How can an antibody grip a surface where oily side chains, which favor burial, sit beside polar ones that need hydrogen-bond partners? That was the problem posed by a largely helical site on a Cro/CI family transcriptional regulator from Comamonadaceae.

The target sequence, possibly a single domain, was: MKKQDAIDRAGSSAALARILGIAPAAISQWGEQVPSARVWQLQVLKPEWFSQRKPSIVAPDEISRASGSELSHEVSPCR

The starting antibody Fv was: VH: QVQLVQSGAEVKKPGSSVKVSCKASGGTFNNYAISWVRQAPGQGLEWMGSITPFYDIPNYAQKFQGRVTITADESTSTAYMELSSLRSEDTAVYYCARLETGTFAHWGQGTLVTVSS VL: DIQMTQSPSSVSASVGDRVTITCRASQGIGKFLNWYQQKPGKAPKLLIYAASTLQSGVPSRFSGSGSGTDFTLTISSLQPEDFATYYCQQILLGPTFGQGTKVEIK

The two are predicted to dock like this:
Amino acid sequence: MKKQDAIDRAGSSAALARILGIAPAAISQWGEQVPSARVWQLQVLKPEWFSQRKPSIVAPDEISRASGSELSHEVSPCR
Amino acid sequence: QVQLVQSGAEVKKPGSSVKVSCKASGGTFNNYAISWVRQAPGQGLEWMGSITPFYDIPNYAQKFQGRVTITADESTSTAYMELSSLRSEDTAVYYCARLETGTFAHWGQGTLVTVSS
Amino acid sequence: DIQMTQSPSSVSASVGDRVTITCRASQGIGKFLNWYQQKPGKAPKLLIYAASTLQSGVPSRFSGSGSGTDFTLTISSLQPEDFATYYCQQILLGPTFGQGTKVEIK
């Protein structure tokens, strides 16, 4: 899980820190990835983040339609 | 309905490795962390690590870091746990379990691994 | 790691008895605590999650309470099928289990 994806889903770095119960400075010290222990914690605290999220790999035959379908159904306004 | 079926019992010599499989059916494989939990005879439950197949990200208990490798194959809906440098203390039943809504509600049947000289 | 300490290690009890098992976390875990029942030769079975919520199909004689570091599983009137080993589990971080409490026939 990319650090920026987690920040975007939380709404901000500060919001992500509140969810995880850590200081915002701890997040700034991460590399490009969320540490594996924090991915586990997010799966426990925010299971909805993991129930629908598509892989970055898009099937070649349904690229544009798949994007539109995901946006028009139950997903939040921002992905 | 989720079902986890594990590979059969194994007998191993000290210093060797073992690889246990856990095949999932009756649900989405990619989105749920698969954990490995072991139980030595007459002892309690011990979490070893997990993988989330979608992210292909393993998470290991510190005790097993460096000896355990957890992988997943999405095409067969199968998770694997490999434990190296086996010792007699590694004799245990090895379970896979799926994390769902903050719980292990679904468990495999267990795989007995016996390590003896 | 978060250590989970159960007590007692075993309980000798009769059918109809009230059984209380406690679990203590080495640091605060909120309500991220589960209880499992395990019978010999079988995988653990989820009883209670989120400290106090009964899993579907679990009899109402089982109840859980607590938050933070101190948690309790209670069986209000022990039945013959309840003789088993019980484990608490914290799930907030890399999960860890208590050492187990064996409930035996007196």

Every structure and binding effect here was computed, not measured. Binder residues are marked HC (heavy chain) or LC (light chain), numbered sequentially along each chain; unmarked residues belong to the target. At the start, both chains gathered around Trp40. Each candidate was built on and compared with the baseline, the best design so far.

## Candidate 1

LC p.Leu93Phe was flagged for a large predicted affinity gain. This CDR-L3 position kept its backbone hydrogen bond to Trp40. The binder shifted, letting HC Asn31 bond to the Phe50 backbone and HC Thr52 rest against Gln43, so the benefit may have been indirect. This became the baseline.

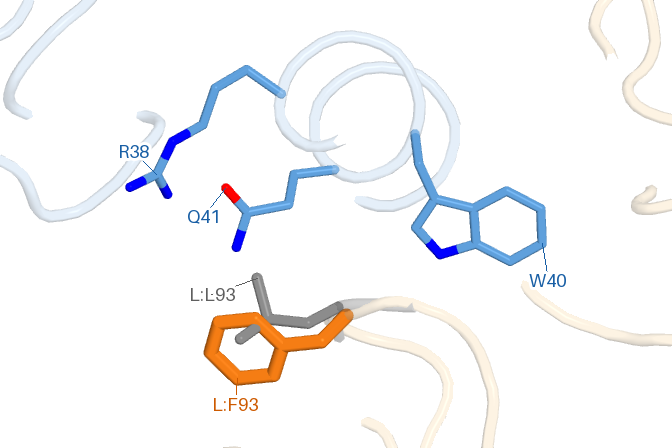
LC p.Leu93Phe near Arg38, Trp40 and Gln41, with the old side chain gray, the new one orange and target residues blue. These views use one predicted model apiece and draw its polar contacts as dashes; a bond that most other predictions lack is treated as absent in the text.

## Candidate 2

With LC p.Phe32Tyr swapped in, predicted binding ended up much like the baseline's. Either ring in CDR-L1 lay against Val44 and Leu45, so the hydroxyl seemed merely tolerated. The pose moved and HC Thr28 reached Gln52, but the baseline stayed.

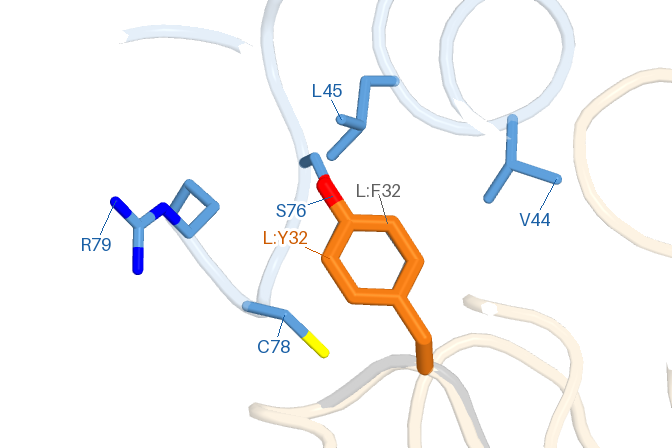
LC p.Phe32Tyr near Val44 and Leu45, with the old binder laid onto the new pose.

## Candidate 3

For HC p.Asn59Asp, the computed verdict was an equivalent binder. The CDR-H2 amide had only grazed Ser36, Ala37 and Trp40, and the carboxylate grazed the first two. Such loose contact probably made the charge unimportant. The mutation was not kept.

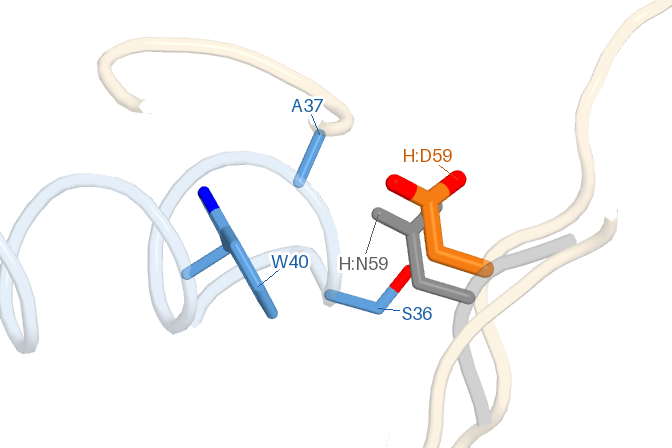
HC p.Asn59Asp near Ser36, Ala37 and Trp40.

## Candidate 4

The binder bearing LC p.Pro95Phe fell far below the baseline in predicted binding. Proline had nestled against Trp40, and the variant could not be placed reliably. A bulky ring may have crowded the indole, or CDR-L3 may have needed proline's rigidity.

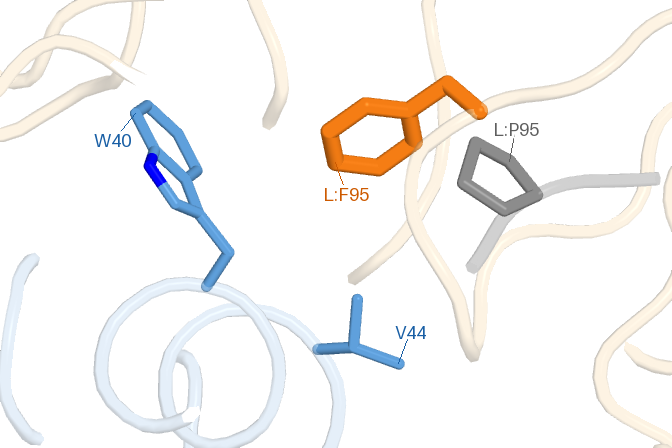
LC p.Pro95Phe near Trp40 and Val44.

## Candidate 5

LC p.Leu92Phe sharply reduced predicted binding. Leucine in CDR-L3 had met Leu45, whereas phenylalanine only brushed Trp40 and Gln41. The binder moved, gaining contacts with Trp49 and Gln52 but pulling HC Ala33 and HC Ser50 off Trp40. Shape apparently mattered as well as hydrophobicity.

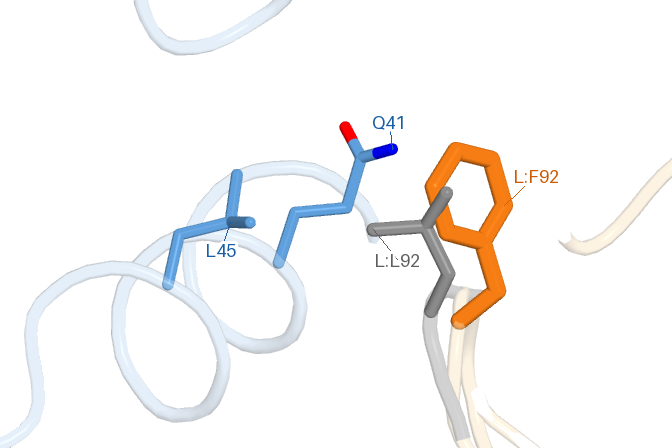
LC p.Leu92Phe near Gln41 and Leu45.

## Candidate 6

HC p.Leu99Asn with LC p.Phe93Tyr/p.Gly94Arg drew a flag for a large predicted affinity loss. No dependable pose emerged. HC Leu99 in CDR-H3 had covered Trp40 and Val44, and both LC positions bordered Trp40. Added polarity around the indole was a plausible cause, though no mutation could be singled out.

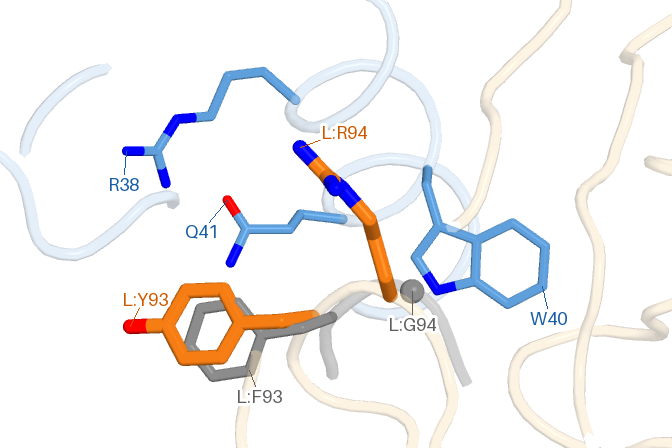
LC p.Phe93Tyr/p.Gly94Arg near Arg38, Trp40 and Gln41, with the variant laid onto the earlier pose.

## Candidate 7

Swapping in HC p.Tyr55Phe/p.Phe104Ser left a far weaker predicted binder, with no trustworthy pose. HC Tyr55 had contacted Met1, Val39 and Phe50, while HC Phe104 had leaned on Trp40. Losing that ring seemed more drastic than losing a hydroxyl, but the two were not separated.

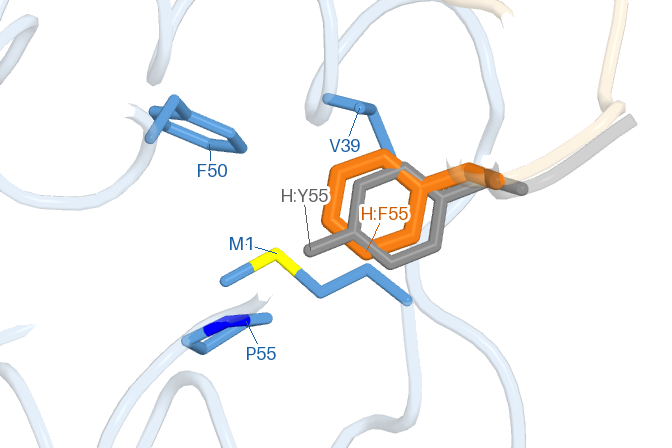
HC p.Tyr55Phe near Met1, Val39 and Phe50.

## Candidate 8

The computed verdict on HC p.Leu99Val was an impaired binder. Leucine had spanned Trp40 and Val44; the shorter valine reached only Trp40. As the pose shifted, HC Ala33 left Trp40, HC Tyr55 left Val39, and HC Asn31 lost its bond to Phe50. This position seemed to need reach as well as nonpolar character.

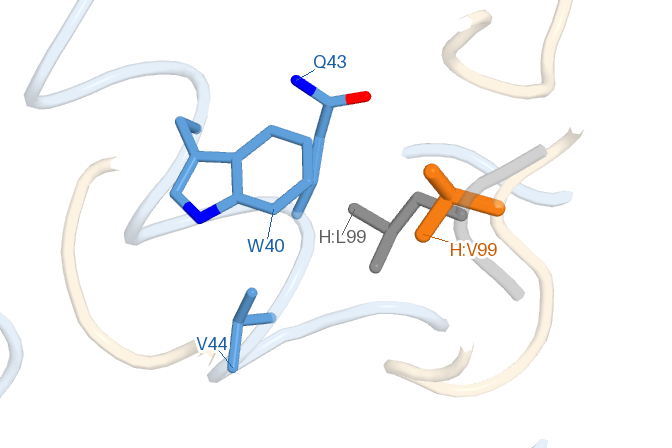
HC p.Leu99Val near Trp40, Gln43 and Val44.

## Candidate 9

The binder carrying HC p.Ile57Leu and LC p.Leu92Arg greatly underperformed the baseline in prediction. HC Ile57 had rested on Ser36 and LC Leu92 on Leu45, but the variant's placement was uncertain. A charge facing Leu45 looked unfavorable, although the altered branching in CDR-H2 could also have contributed.

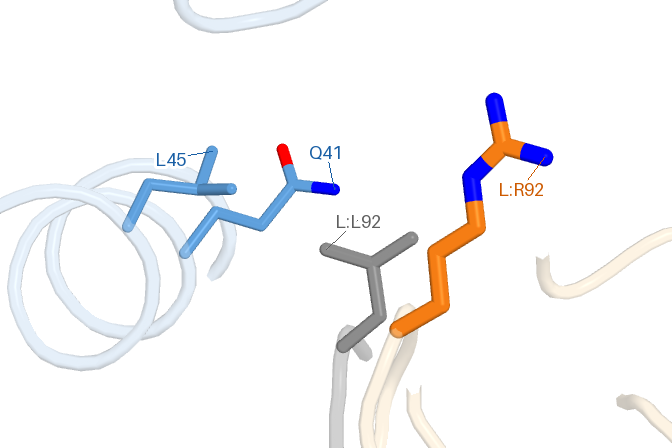
LC p.Leu92Arg near Gln41 and Leu45, with the variant laid onto the earlier pose.

## Candidate 10

Together, HC p.Ser35Pro/p.Leu99Arg and LC p.Phe93Thr cut predicted binding severely. All three positions had bordered Trp40, and no credible pose remained. Arginine put charge where leucine had covered a nonpolar patch, proline could have distorted a strand, and threonine removed a ring. Any might have been responsible.

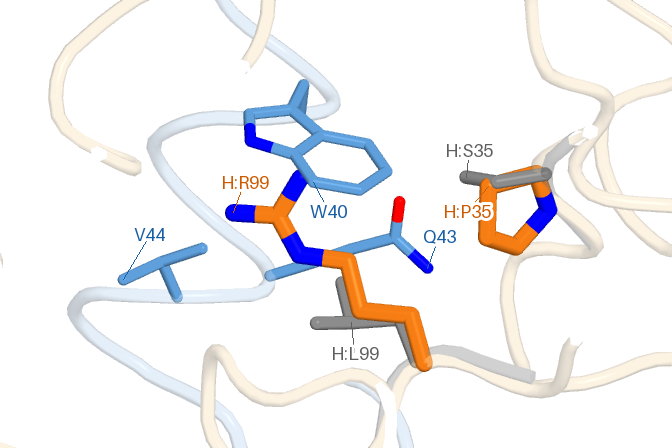
HC p.Ser35Pro/p.Leu99Arg near Trp40, Gln43 and Val44, with the variant laid onto the earlier pose.

## Candidate 11

LC p.Phe32Tyr/p.Gly94Leu was flagged for a predicted affinity gain. LC Tyr32 retained Val44 and Leu45, while LC Leu94 settled against Ala37 and Trp40, where glycine had only skimmed the indole. HC Asn59 gained hydrogen bonds to Ser36 and Ala37, though other HC contacts, including the Phe50 backbone bond, lapsed. Since tyrosine alone had been neutral, leucine's added nonpolar surface was the likelier cause. Both mutations entered the baseline.

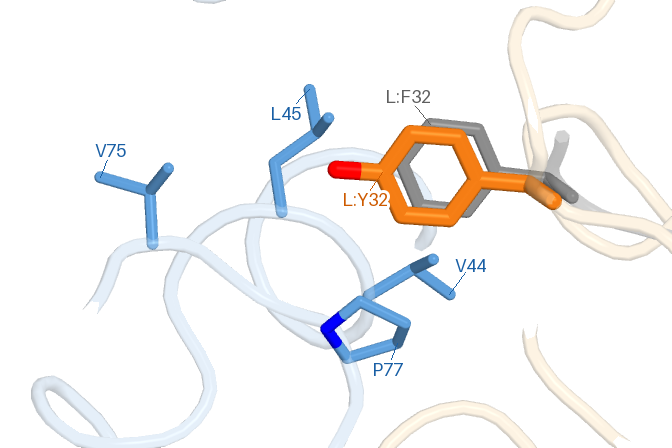
LC p.Phe32Tyr near Val44 and Leu45.

## Candidate 12

Swapping in HC p.Thr101Lys left predicted binding about where it was. This CDR-H3 threonine had brushed Arg79, and lysine found no lasting partner, suggesting a peripheral position. The baseline was retained.

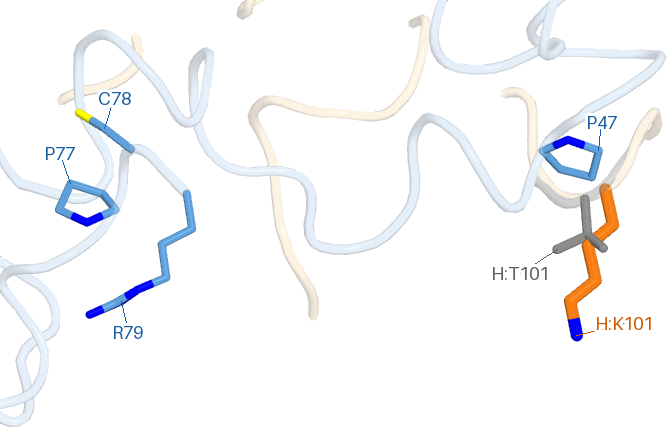
HC p.Thr101Lys near Pro47, Pro77, Cys78 and Arg79.

## Candidate 13

For HC p.Phe54Tyr, the prediction read as an equivalent binder. Neither ring at this CDR-H2 position held a steady target contact, so the hydroxyl probably had little to do. HC Asn31 regained Phe50 without evident benefit, and the mutation was dropped.

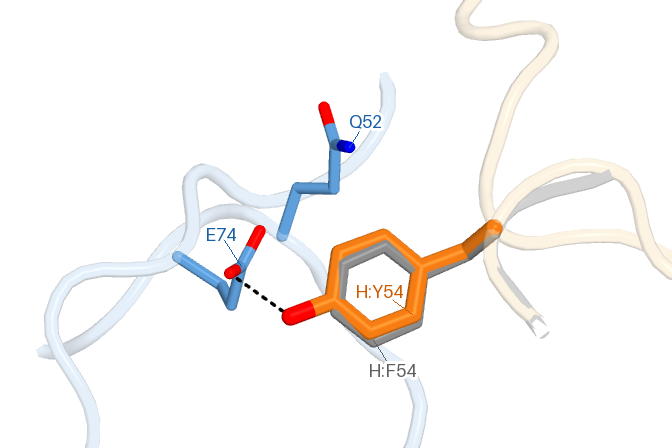
HC p.Phe54Tyr near Gln52 and Glu74, with the old binder laid onto the new pose.

## Candidate 14

The binder bearing HC p.Asn31Ser/p.Thr101Lys and LC p.Gly30Ser was predicted to outperform the baseline. In CDR-H1, asparagine had loosely touched Gln43 and Phe50 through Arg53; serine hydrogen-bonded to Gln43 through its own backbone. HC Thr52 and HC Phe54 closed onto Phe50, the latter also meeting Gln52, while LC Phe93 left Gln41. Neither HC Lys101 nor LC Ser30 held the target. The smaller HC Ser31 may have allowed a closer approach, but it was never tested alone. All three were carried forward.

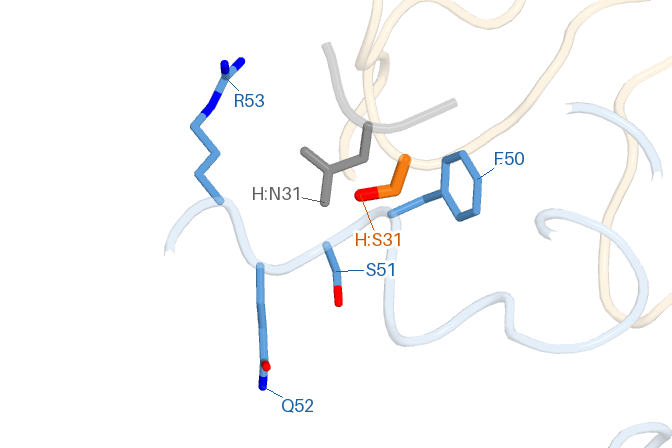
HC p.Asn31Ser near Phe50, Ser51, Gln52 and Arg53.

## Candidate 15

HC p.Ala33His/p.Thr52Tyr/p.Leu99Ile reduced predicted binding. In a shifted pose, HC His33 and HC Ile99 kept Trp40 and reached the target's Ser56 and Ile57. However, HC Ile99 lost Gln43 and Val44, and HC Tyr52 gave up threonine's Gln43 hydrogen bond and Phe50 contact. The new contacts apparently did not repay these losses.

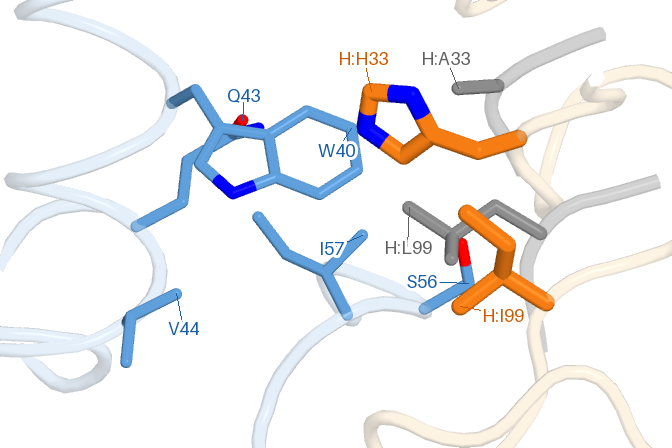
HC p.Ala33His/p.Leu99Ile near the target's Trp40, Gln43, Val44, Ser56 and Ile57.

## Candidate 16

The flag on HC p.Phe54Pro/p.Gly102Phe was a large predicted affinity loss. HC Phe54 had lain against Phe50, Gln52 and Arg53; proline scarcely reached Gln52. In CDR-H3, HC Phe102 met Gln43 and Val44, where glycine had only grazed Val44. The binder shifted and lost HC Ser31's bond to Gln43, perhaps through the missing ring, the added bulk or both.

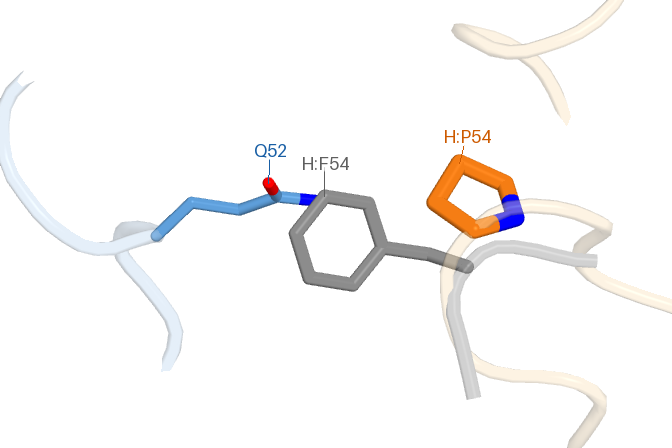
HC p.Phe54Pro near Gln52, with the old binder laid onto the new pose.

## Candidate 17

With HC p.Phe54Leu/p.Gly102Met swapped in, the binder ended up far weaker in prediction. Leucine held none of the ring's contacts and HC Thr52 left Phe50, although methionine engaged Val44. As in the previous pair, the cost of removing the ring could not be separated from that of replacing glycine.

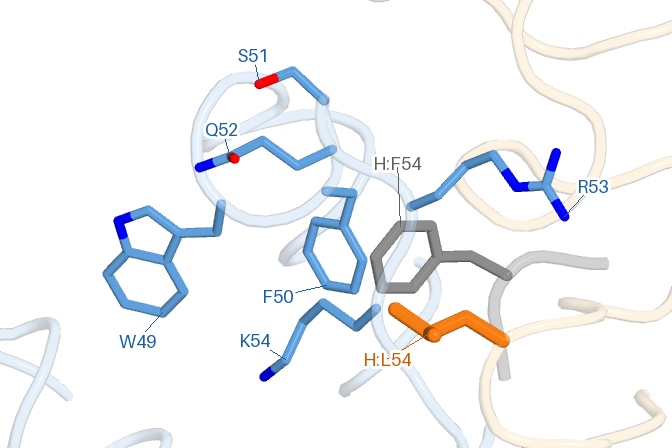
HC p.Phe54Leu near Phe50, Gln52 and Arg53.

## Candidate 18

HC p.Thr103Ala received a computed verdict of equivalent binding. Neither side chain at this CDR-H3 position engaged the target steadily, which probably explained the indifference. The baseline stood.

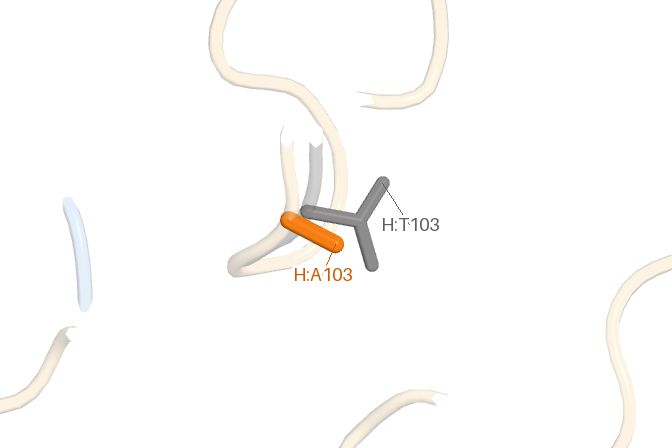
HC p.Thr103Ala, with no target residue close enough to draw.

## What the predictions favored

Candidate 14 was the best overall, with a confidently modelled interface and far better predicted binding than the start. It carried HC p.Asn31Ser/p.Thr101Lys and LC p.Gly30Ser/p.Phe32Tyr/p.Leu93Phe/p.Gly94Leu.

Its sequence was: VH: QVQLVQSGAEVKKPGSSVKVSCKASGGTFNSYAISWVRQAPGQGLEWMGSITPFYDIPNYAQKFQGRVTITADESTSTAYMELSSLRSEDTAVYYCARLEKGTFAHWGQGTLVTVSS VL: DIQMTQSPSSVSASVGDRVTITCRASQGISKYLNWYQQKPGKAPKLLIYAASTLQSGVPSRFSGSGSGTDFTLTISSLQPEDFATYYCQQILFLPTFGQGTKVEIK

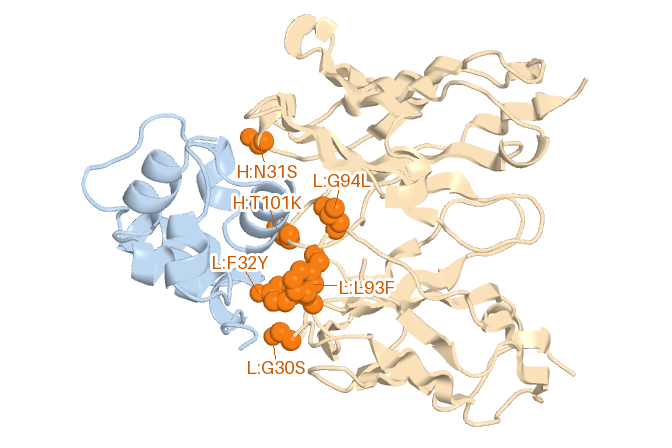
The final complex, with the target pale blue, the binder pale orange and side chains differing from the start as orange spheres.

Above all, the predictions favored a fitted, largely nonpolar enclosure for Trp40: small HC Ala33 and HC Ser50, aromatic HC Phe104, aliphatic LC Ile91 and LC Leu94, rigid LC Pro95, and HC Leu99, long enough to reach Val44 too. LC Ile91 and LC Phe93 supplied backbone hydrogen bonds, with phenylalanine preferred over leucine at the latter position. Leu45 suited LC Leu92 and either ring tried at LC 32, while Phe50 was covered by aromatic HC Phe54 and HC Tyr55. Compact polar residues served the polar spots, with HC Ser31 and HC Thr52 at Gln43 and HC Asn59 at Ser36 and Ala37.

The predictions disfavored shortening HC Leu99 or putting phenylalanine at LC 92 or LC 95. Less certainly, because the mutations came in groups, they argued against charged or polar replacements around Trp40 and Leu45, removing the rings at HC 54 or HC 104, and adding bulk at HC 52 or HC 102.